# Design review: a minibinder for a gammaproteobacterial phage tail assembly protein

Target sequence: MAKDKGAVKVIEPVTLDTPIKRGDTEITQVYVKKPNSGSLRGTSLTDLMGMDVVGLMKVLPRITNPSLTEVEIQNMDPADLVQLGSELVGFLLPKSALPGYQED

Starting binder sequence: SRMKRRVFIMLVITEVQLEMIREAARMGGAGARELARLLANAVATARARAKYLEKQLAGNPEGMRYIRELREAADRGDVEGQVEALRKLHEAL

The 93-residue binder met the phage tail assembly protein mainly through two helices. Helix 1 lay across target T46, M49, G50 and M51 and the surface from S86 to Y101. Helix 2 faced target G50, V82 and Q83 and formed salt bridges with target D17, D52 and D77. All structures and effects on binding described here were computed, not measured.

Each round altered the baseline, the best design up to that point, and substitutions were carried forward only where stated.

## Helix 1 near target G50 and the charged contacts of helix 2

Round 1 made Q17->K in the binder, where glutamine had rested against target G50 and hydrogen-bonded to its backbone. Predicted affinity was lower. Lysine still touched G50 but lacked the hydrogen bond, a likely cause of the decline, although contacts elsewhere also shifted.

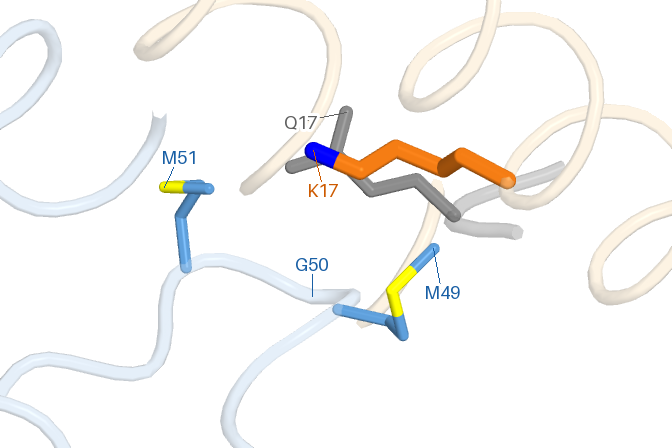
Q17->K beside target M49, G50 and M51, with the old side chain in gray, the new one in orange and target residues in blue. These views use one predicted model apiece and draw its polar contacts as dashes; only those that persist from model to model count as bonds in the text.

Round 2 tried M3->N + V16->W. Binder M3 had no lasting target contact, while V16 lay against target M49. The modelled interface deteriorated. N3 remained unengaged and W16 reached target T46 as well as M49, but the binder lost its Q17 hydrogen bond, the R6 salt bridge to target E87 and the I9 contact with target V89. The bulky indole may have displaced helix 1.

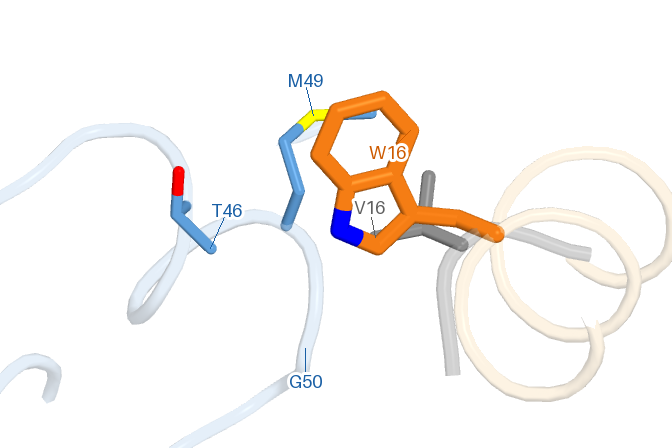
V16->W with target T46, M49 and G50.

In round 3, R37->L + Y52->F replaced an arginine paired with target D52 and a tyrosine resting on target Q83. The pair was predicted to weaken binding. F52 kept the Q83 contact, but L37 found no stable partner, and binder R2 left target E12. The missing salt bridge is a plausible cause, though the tyrosine hydroxyl may also have mattered.

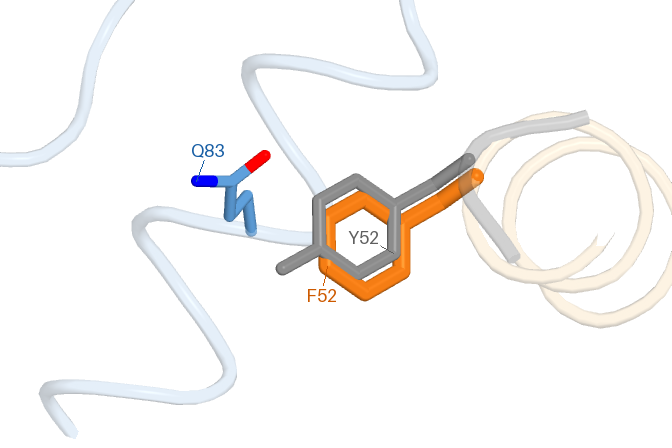
Y52->F next to target Q83.

Round 4 applied K55->N to a lysine that formed a salt bridge with target D17. Predicted affinity was essentially unchanged, and the baseline stood. Asparagine only grazed that aspartate, suggesting that the salt bridge added little, as is common for ion pairs exposed to water.

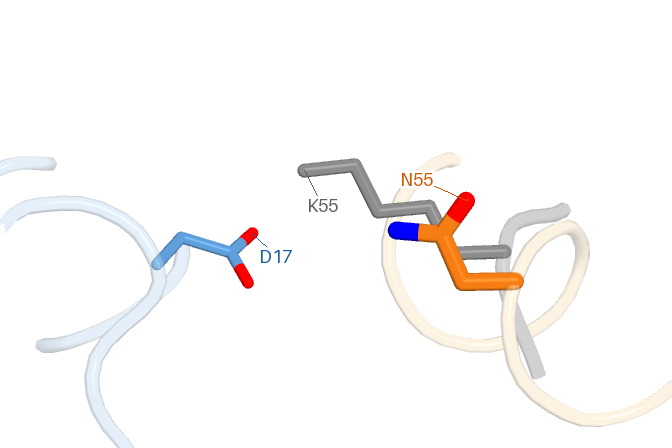
K55->N next to target D17.

Round 5 introduced M20->Q, where methionine had leaned on target T46. The modelled interface improved, and this design became the baseline. Q20 hydrogen-bonded to the T46 backbone, while the binder's R6 salt bridge and the packing of H90 against target Y101 disappeared. An amide can satisfy a backbone polar group far better than methionine can, which probably accounts for the gain.

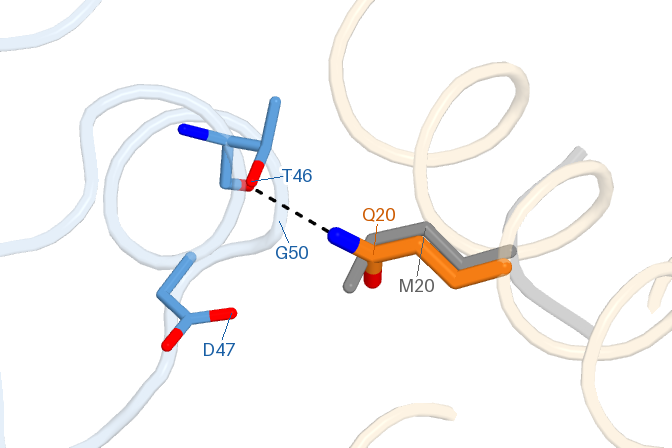
M20->Q with target T46, D47 and G50.

## Helix 2 against target V82 and Q83

Round 6 made Y52->Q, replacing the ring that lay on target Q83. The variant was a far poorer predicted binder. It could not be placed reliably on the target, so its contacts are unknown. A flexible polar chain presumably could not replace the broad aromatic face.

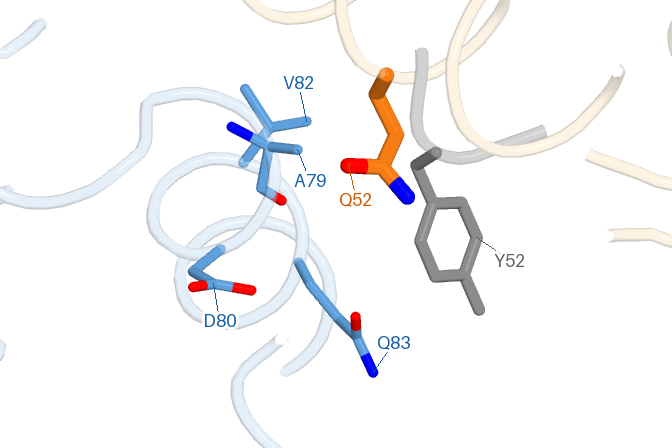
Y52->Q overlaid on the baseline pose, with target A79, D80, V82 and Q83.

Round 7 combined Y52->F + L93->Q, altering the same tyrosine and a binder loop leucine with no consistent target contact. Predicted affinity fell sharply, and no dependable binding arrangement emerged. Since phenylalanine had kept the Q83 contact in round 3, the contacts do not explain this result. The lost hydroxyl or an effect of Q93 on the binder's own fold could have contributed.

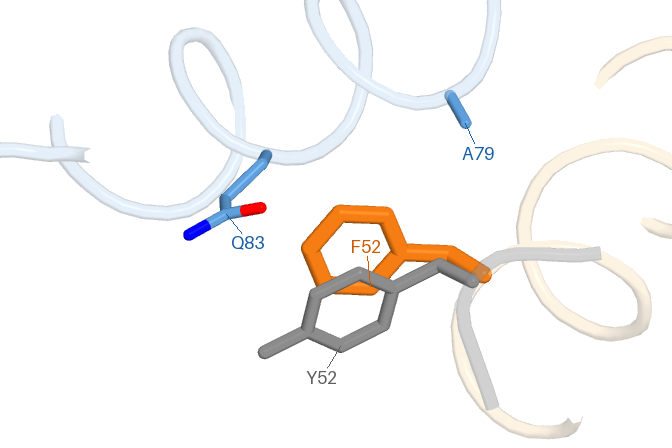
Y52->F superimposed on the baseline pose, with target A79 and Q83.

In round 8, Y52->V + K55->F changed the residues touching target Q83 and D17. The pair was predicted to destabilize the complex greatly, leaving the binder's position uncertain. Given the neutral result of round 4, loss of the tyrosine seems the likelier cause, although phenylalanine would also be a poor partner for an aspartate.

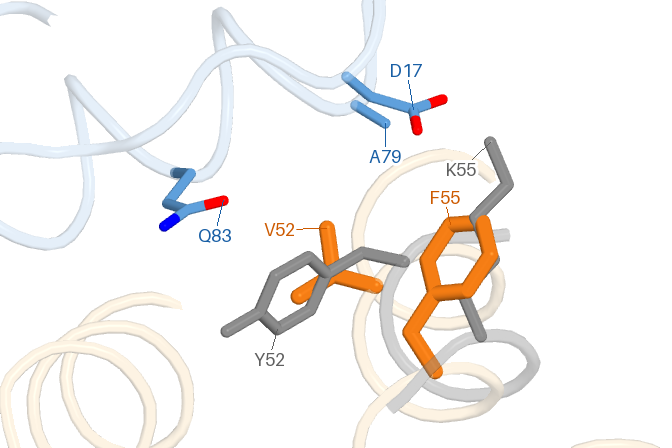
Y52->V + K55->F laid over the baseline pose, with target D17, A79 and Q83.

Round 9 tested I9->A + R49->F. Binder I9 sat against target S86, V89 and G90, while R49 only brushed target V82. The modelled interface deteriorated badly. F49 settled onto V82, and binder R5, R6 and K51 gained contacts, but A9 scarcely reached its patch. The lost isoleucine packing probably outweighed those additions.

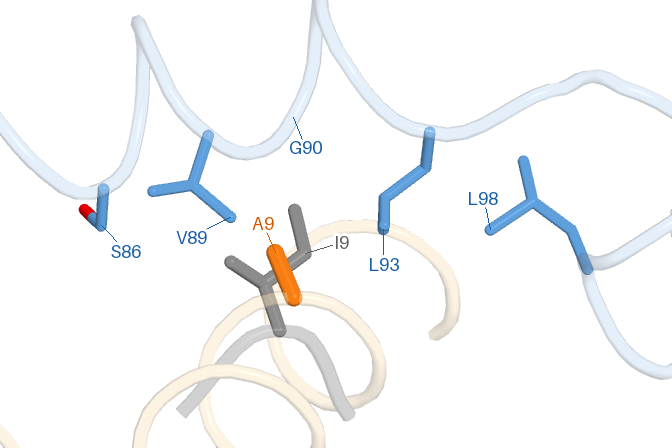
I9->A with target S86, V89, G90, L93 and L98.

Round 10 made R5->V + Y52->D, at an arginine lightly touching target G90 and L98 and the tyrosine on target Q83. Predicted affinity was much lower, with no trustworthy placement. The substitutions were not separated, but trading a ring for a small charged group plausibly repeated the loss of round 6.

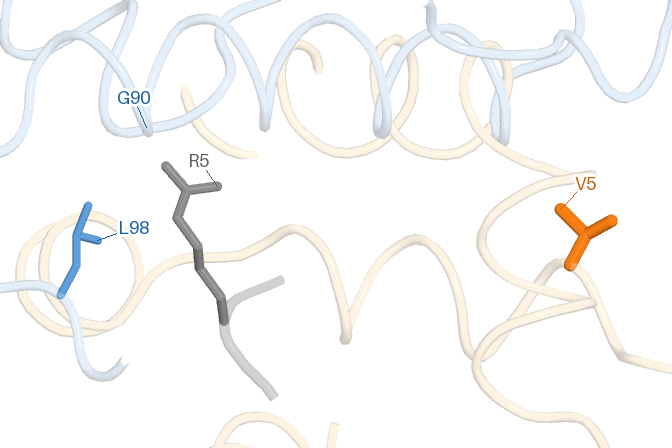
R5->V overlaid on the baseline pose, with target G90 and L98.

## The surface around target G50, M51, V82 and V89

Round 11 introduced I13->D, where isoleucine nestled among target M51, S86 and V89. This was predicted to weaken binding severely. The complex had no well-defined arrangement, probably because burying a carboxylate against methionine and valine strips away its water without supplying a countercharge.

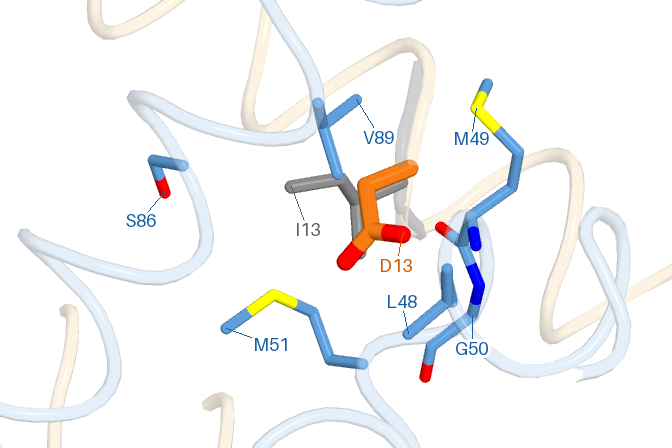
I13->D superimposed on the baseline pose, with target residues including G50, M51, S86 and V89.

In round 12, Q17->D replaced the glutamine bonded to the target G50 backbone. The result was a much poorer predicted binder whose placement was unresolved. Aspartate is shorter than glutamine and, when charged, cannot donate a side-chain hydrogen bond, so it likely could not reproduce that interaction.

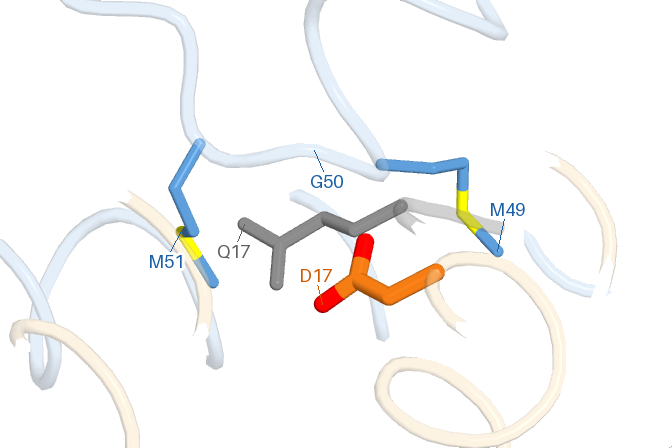
Q17->D with target M49, G50 and M51.

Round 13 tried Q17->H + A48->L, changing that glutamine and an alanine lying against target P78 and V82. Predicted affinity dropped steeply, and the model gave no reliable contacts. Histidine may have missed the backbone bond, leucine may have crowded a tight space, or both.

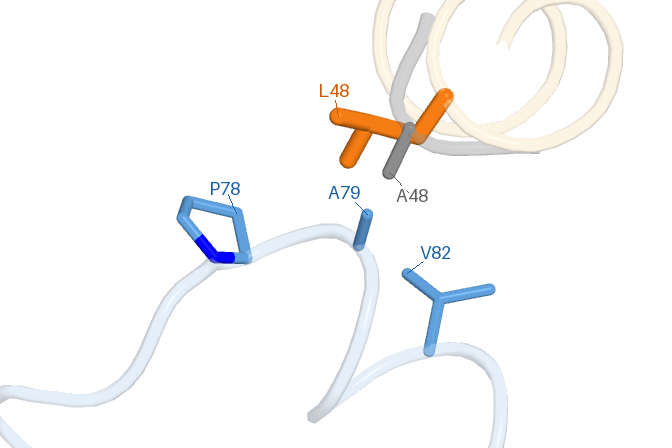
A48->L with target P78, A79 and V82.

Round 14 made A48->G + R49->W, at the same alanine and the arginine that skimmed target V82. The pair was predicted to stabilize the complex and entered the baseline. G48 made only faint contact with target A79 and V82, while W49 rested on V82 and hydrogen-bonded to target S86. Binder T45 also reached V82, and the R6 salt bridge returned. Fuller coverage of the valine may explain the gain, though neither substitution was tested alone.

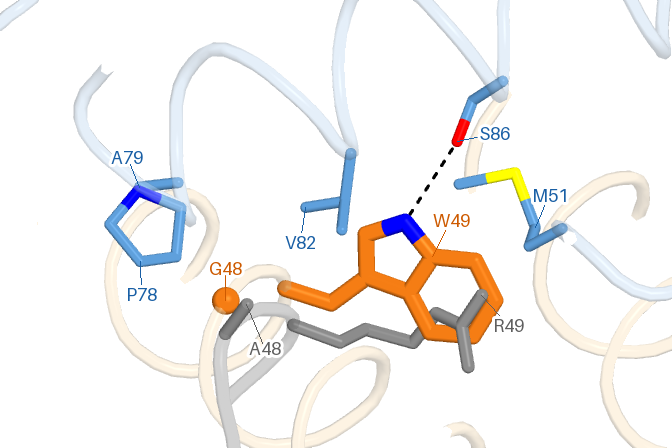
A48->G + R49->W with target M51, P78, A79, V82 and S86.

Round 15 combined K4->P + I9->Y. The lysine had touched target Y101, and the isoleucine target S86, V89 and G90. The modelled interface deteriorated sharply. P4 kept the Y101 contact, while Y9 lay on target G90 and L93, giving up S86 and V89. Tyrosine may have fitted this patch poorly, and proline may have disturbed the start of helix 1.

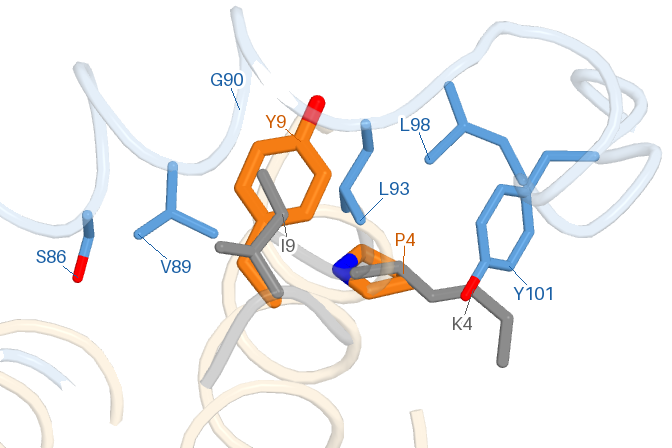
K4->P + I9->Y with target S86, V89, G90, L93, L98 and Y101.

In round 16, I13->V + Q17->L altered an isoleucine then touching target G50, M51 and V89 and the glutamine bonded to G50. Binding was predicted to weaken greatly. V13 retained M51 and V89 but lost G50, and L17 touched G50 without a hydrogen bond. As in round 1, contact alone seemed insufficient at position 17, and the shorter valine may have added to the cost.

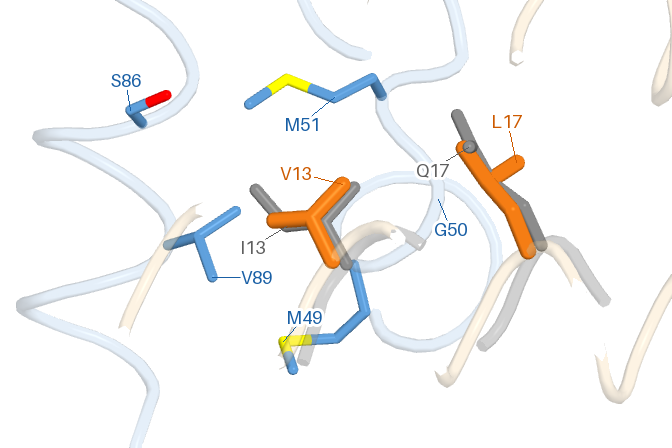
I13->V + Q17->L with target M49, G50, M51, S86 and V89.

Round 17 tested N41->D + T45->N. Binder N41 hydrogen-bonded to the backbone of target G50 and M51, and T45 lay against target M51 and V82. Predicted affinity was far lower. D41 lost those bonds and sat close to target D52, while N45 kept only V82. Exchanging hydrogen bonds for charge repulsion was probably costly, although its share cannot be isolated.

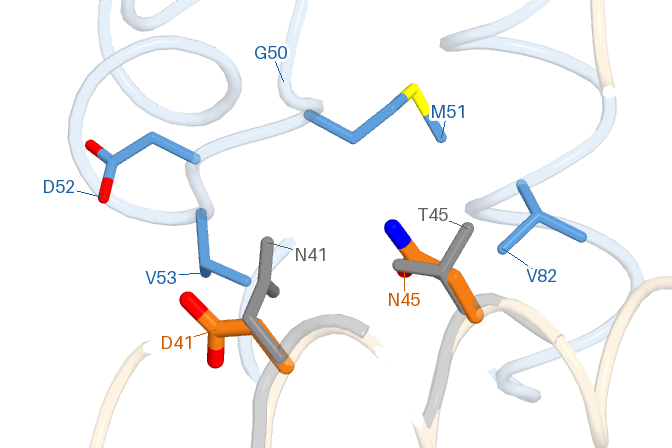
N41->D + T45->N with target G50, M51, D52, V53 and V82.

## The flanks at target T46, V82 and P99

Round 18 applied Q20->N to the glutamine bonded to the target T46 backbone. The variant was a poorer predicted binder. Asparagine made no persistent target contact, suggesting that the same amide on a chain one methylene shorter could not span the gap.

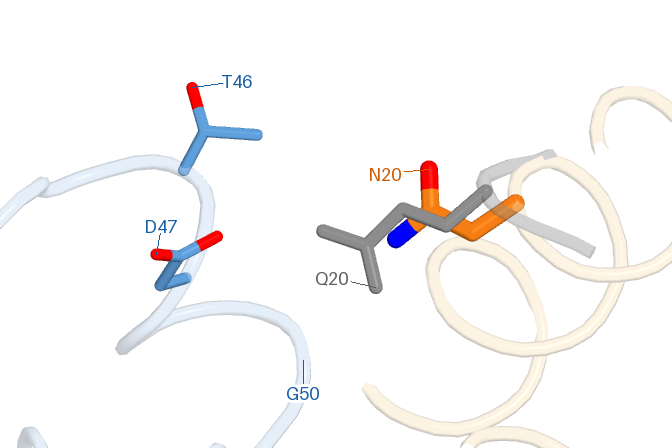
Q20->N with target T46, D47 and G50.

Round 19 made W49->M + H90->F. The tryptophan had covered target V82 and bonded to S86, and the histidine, on helix 4, had hydrogen-bonded to target Y101. The pair was predicted to strengthen binding and was kept. Binder M49 stayed on V82, and F90 lay against target P99. Both hydrogen bonds disappeared, as did the R6 salt bridge and the T45 contact with V82. Aromatic rings often stack well on proline, which may have helped, but the contacts only partly explain the gain.

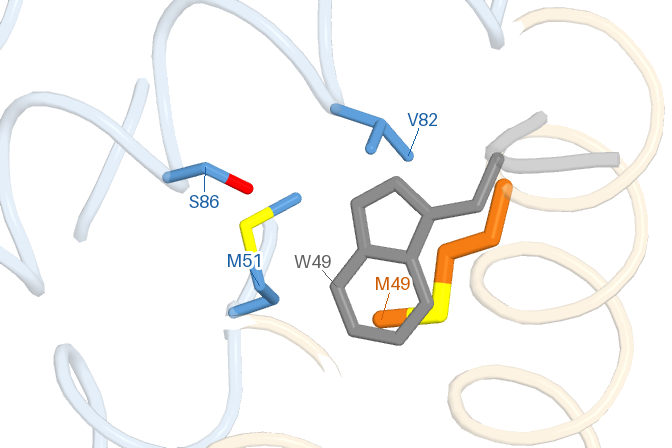
W49->M with target M51, V82 and S86.

## The whole interface

The best design came from round 19. It differed from the start by M20->Q + A48->G + R49->M + H90->F, and had a confidently modelled interface and far higher predicted affinity.

Final binder sequence: SRMKRRVFIMLVITEVQLEQIREAARMGGAGARELARLLANAVATARGMAKYLEKQLAGNPEGMRYIRELREAADRGDVEGQVEALRKLFEAL

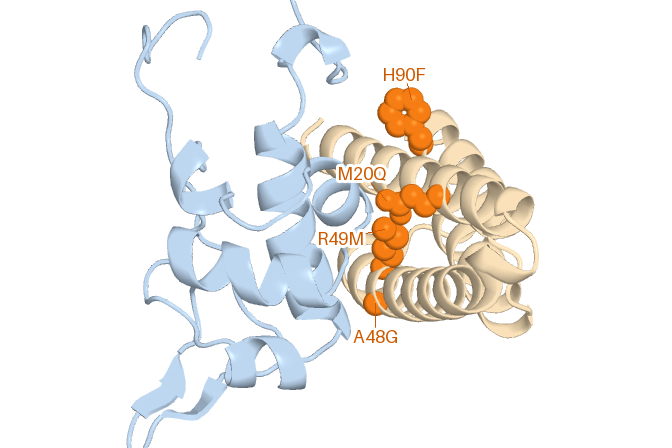
The final complex, with the target in pale blue, the binder in pale orange and side chains that differ from the start as orange spheres.

The predictions favored a binder that combined aliphatic packing with neutral amides directed at the target backbone. Binder I9 and I13 covered the surface around target M51, V89 and G90. Binder Q17 and N41 bonded to the backbone at target G50 and, for N41, M51, while Q20 had the length to reach target T46. Tyrosine was preferred at binder position 52, against target Q83, since every variant lacking it fared worse.

Glycine at binder position 48, methionine at 49 against target V82 and phenylalanine at 90 against target P99 were also favored, though each arrived in a paired substitution. The binder's K55 salt bridge appeared dispensable, whereas that of R37 may be worth keeping. The predictions argued against acidic residues at binder positions 13 and 17 and a shorter amide at 20. With the lesser certainty of paired substitutions, they also disfavored aspartate at 41, alanine or tyrosine at 9, and added bulk at 16 or 48.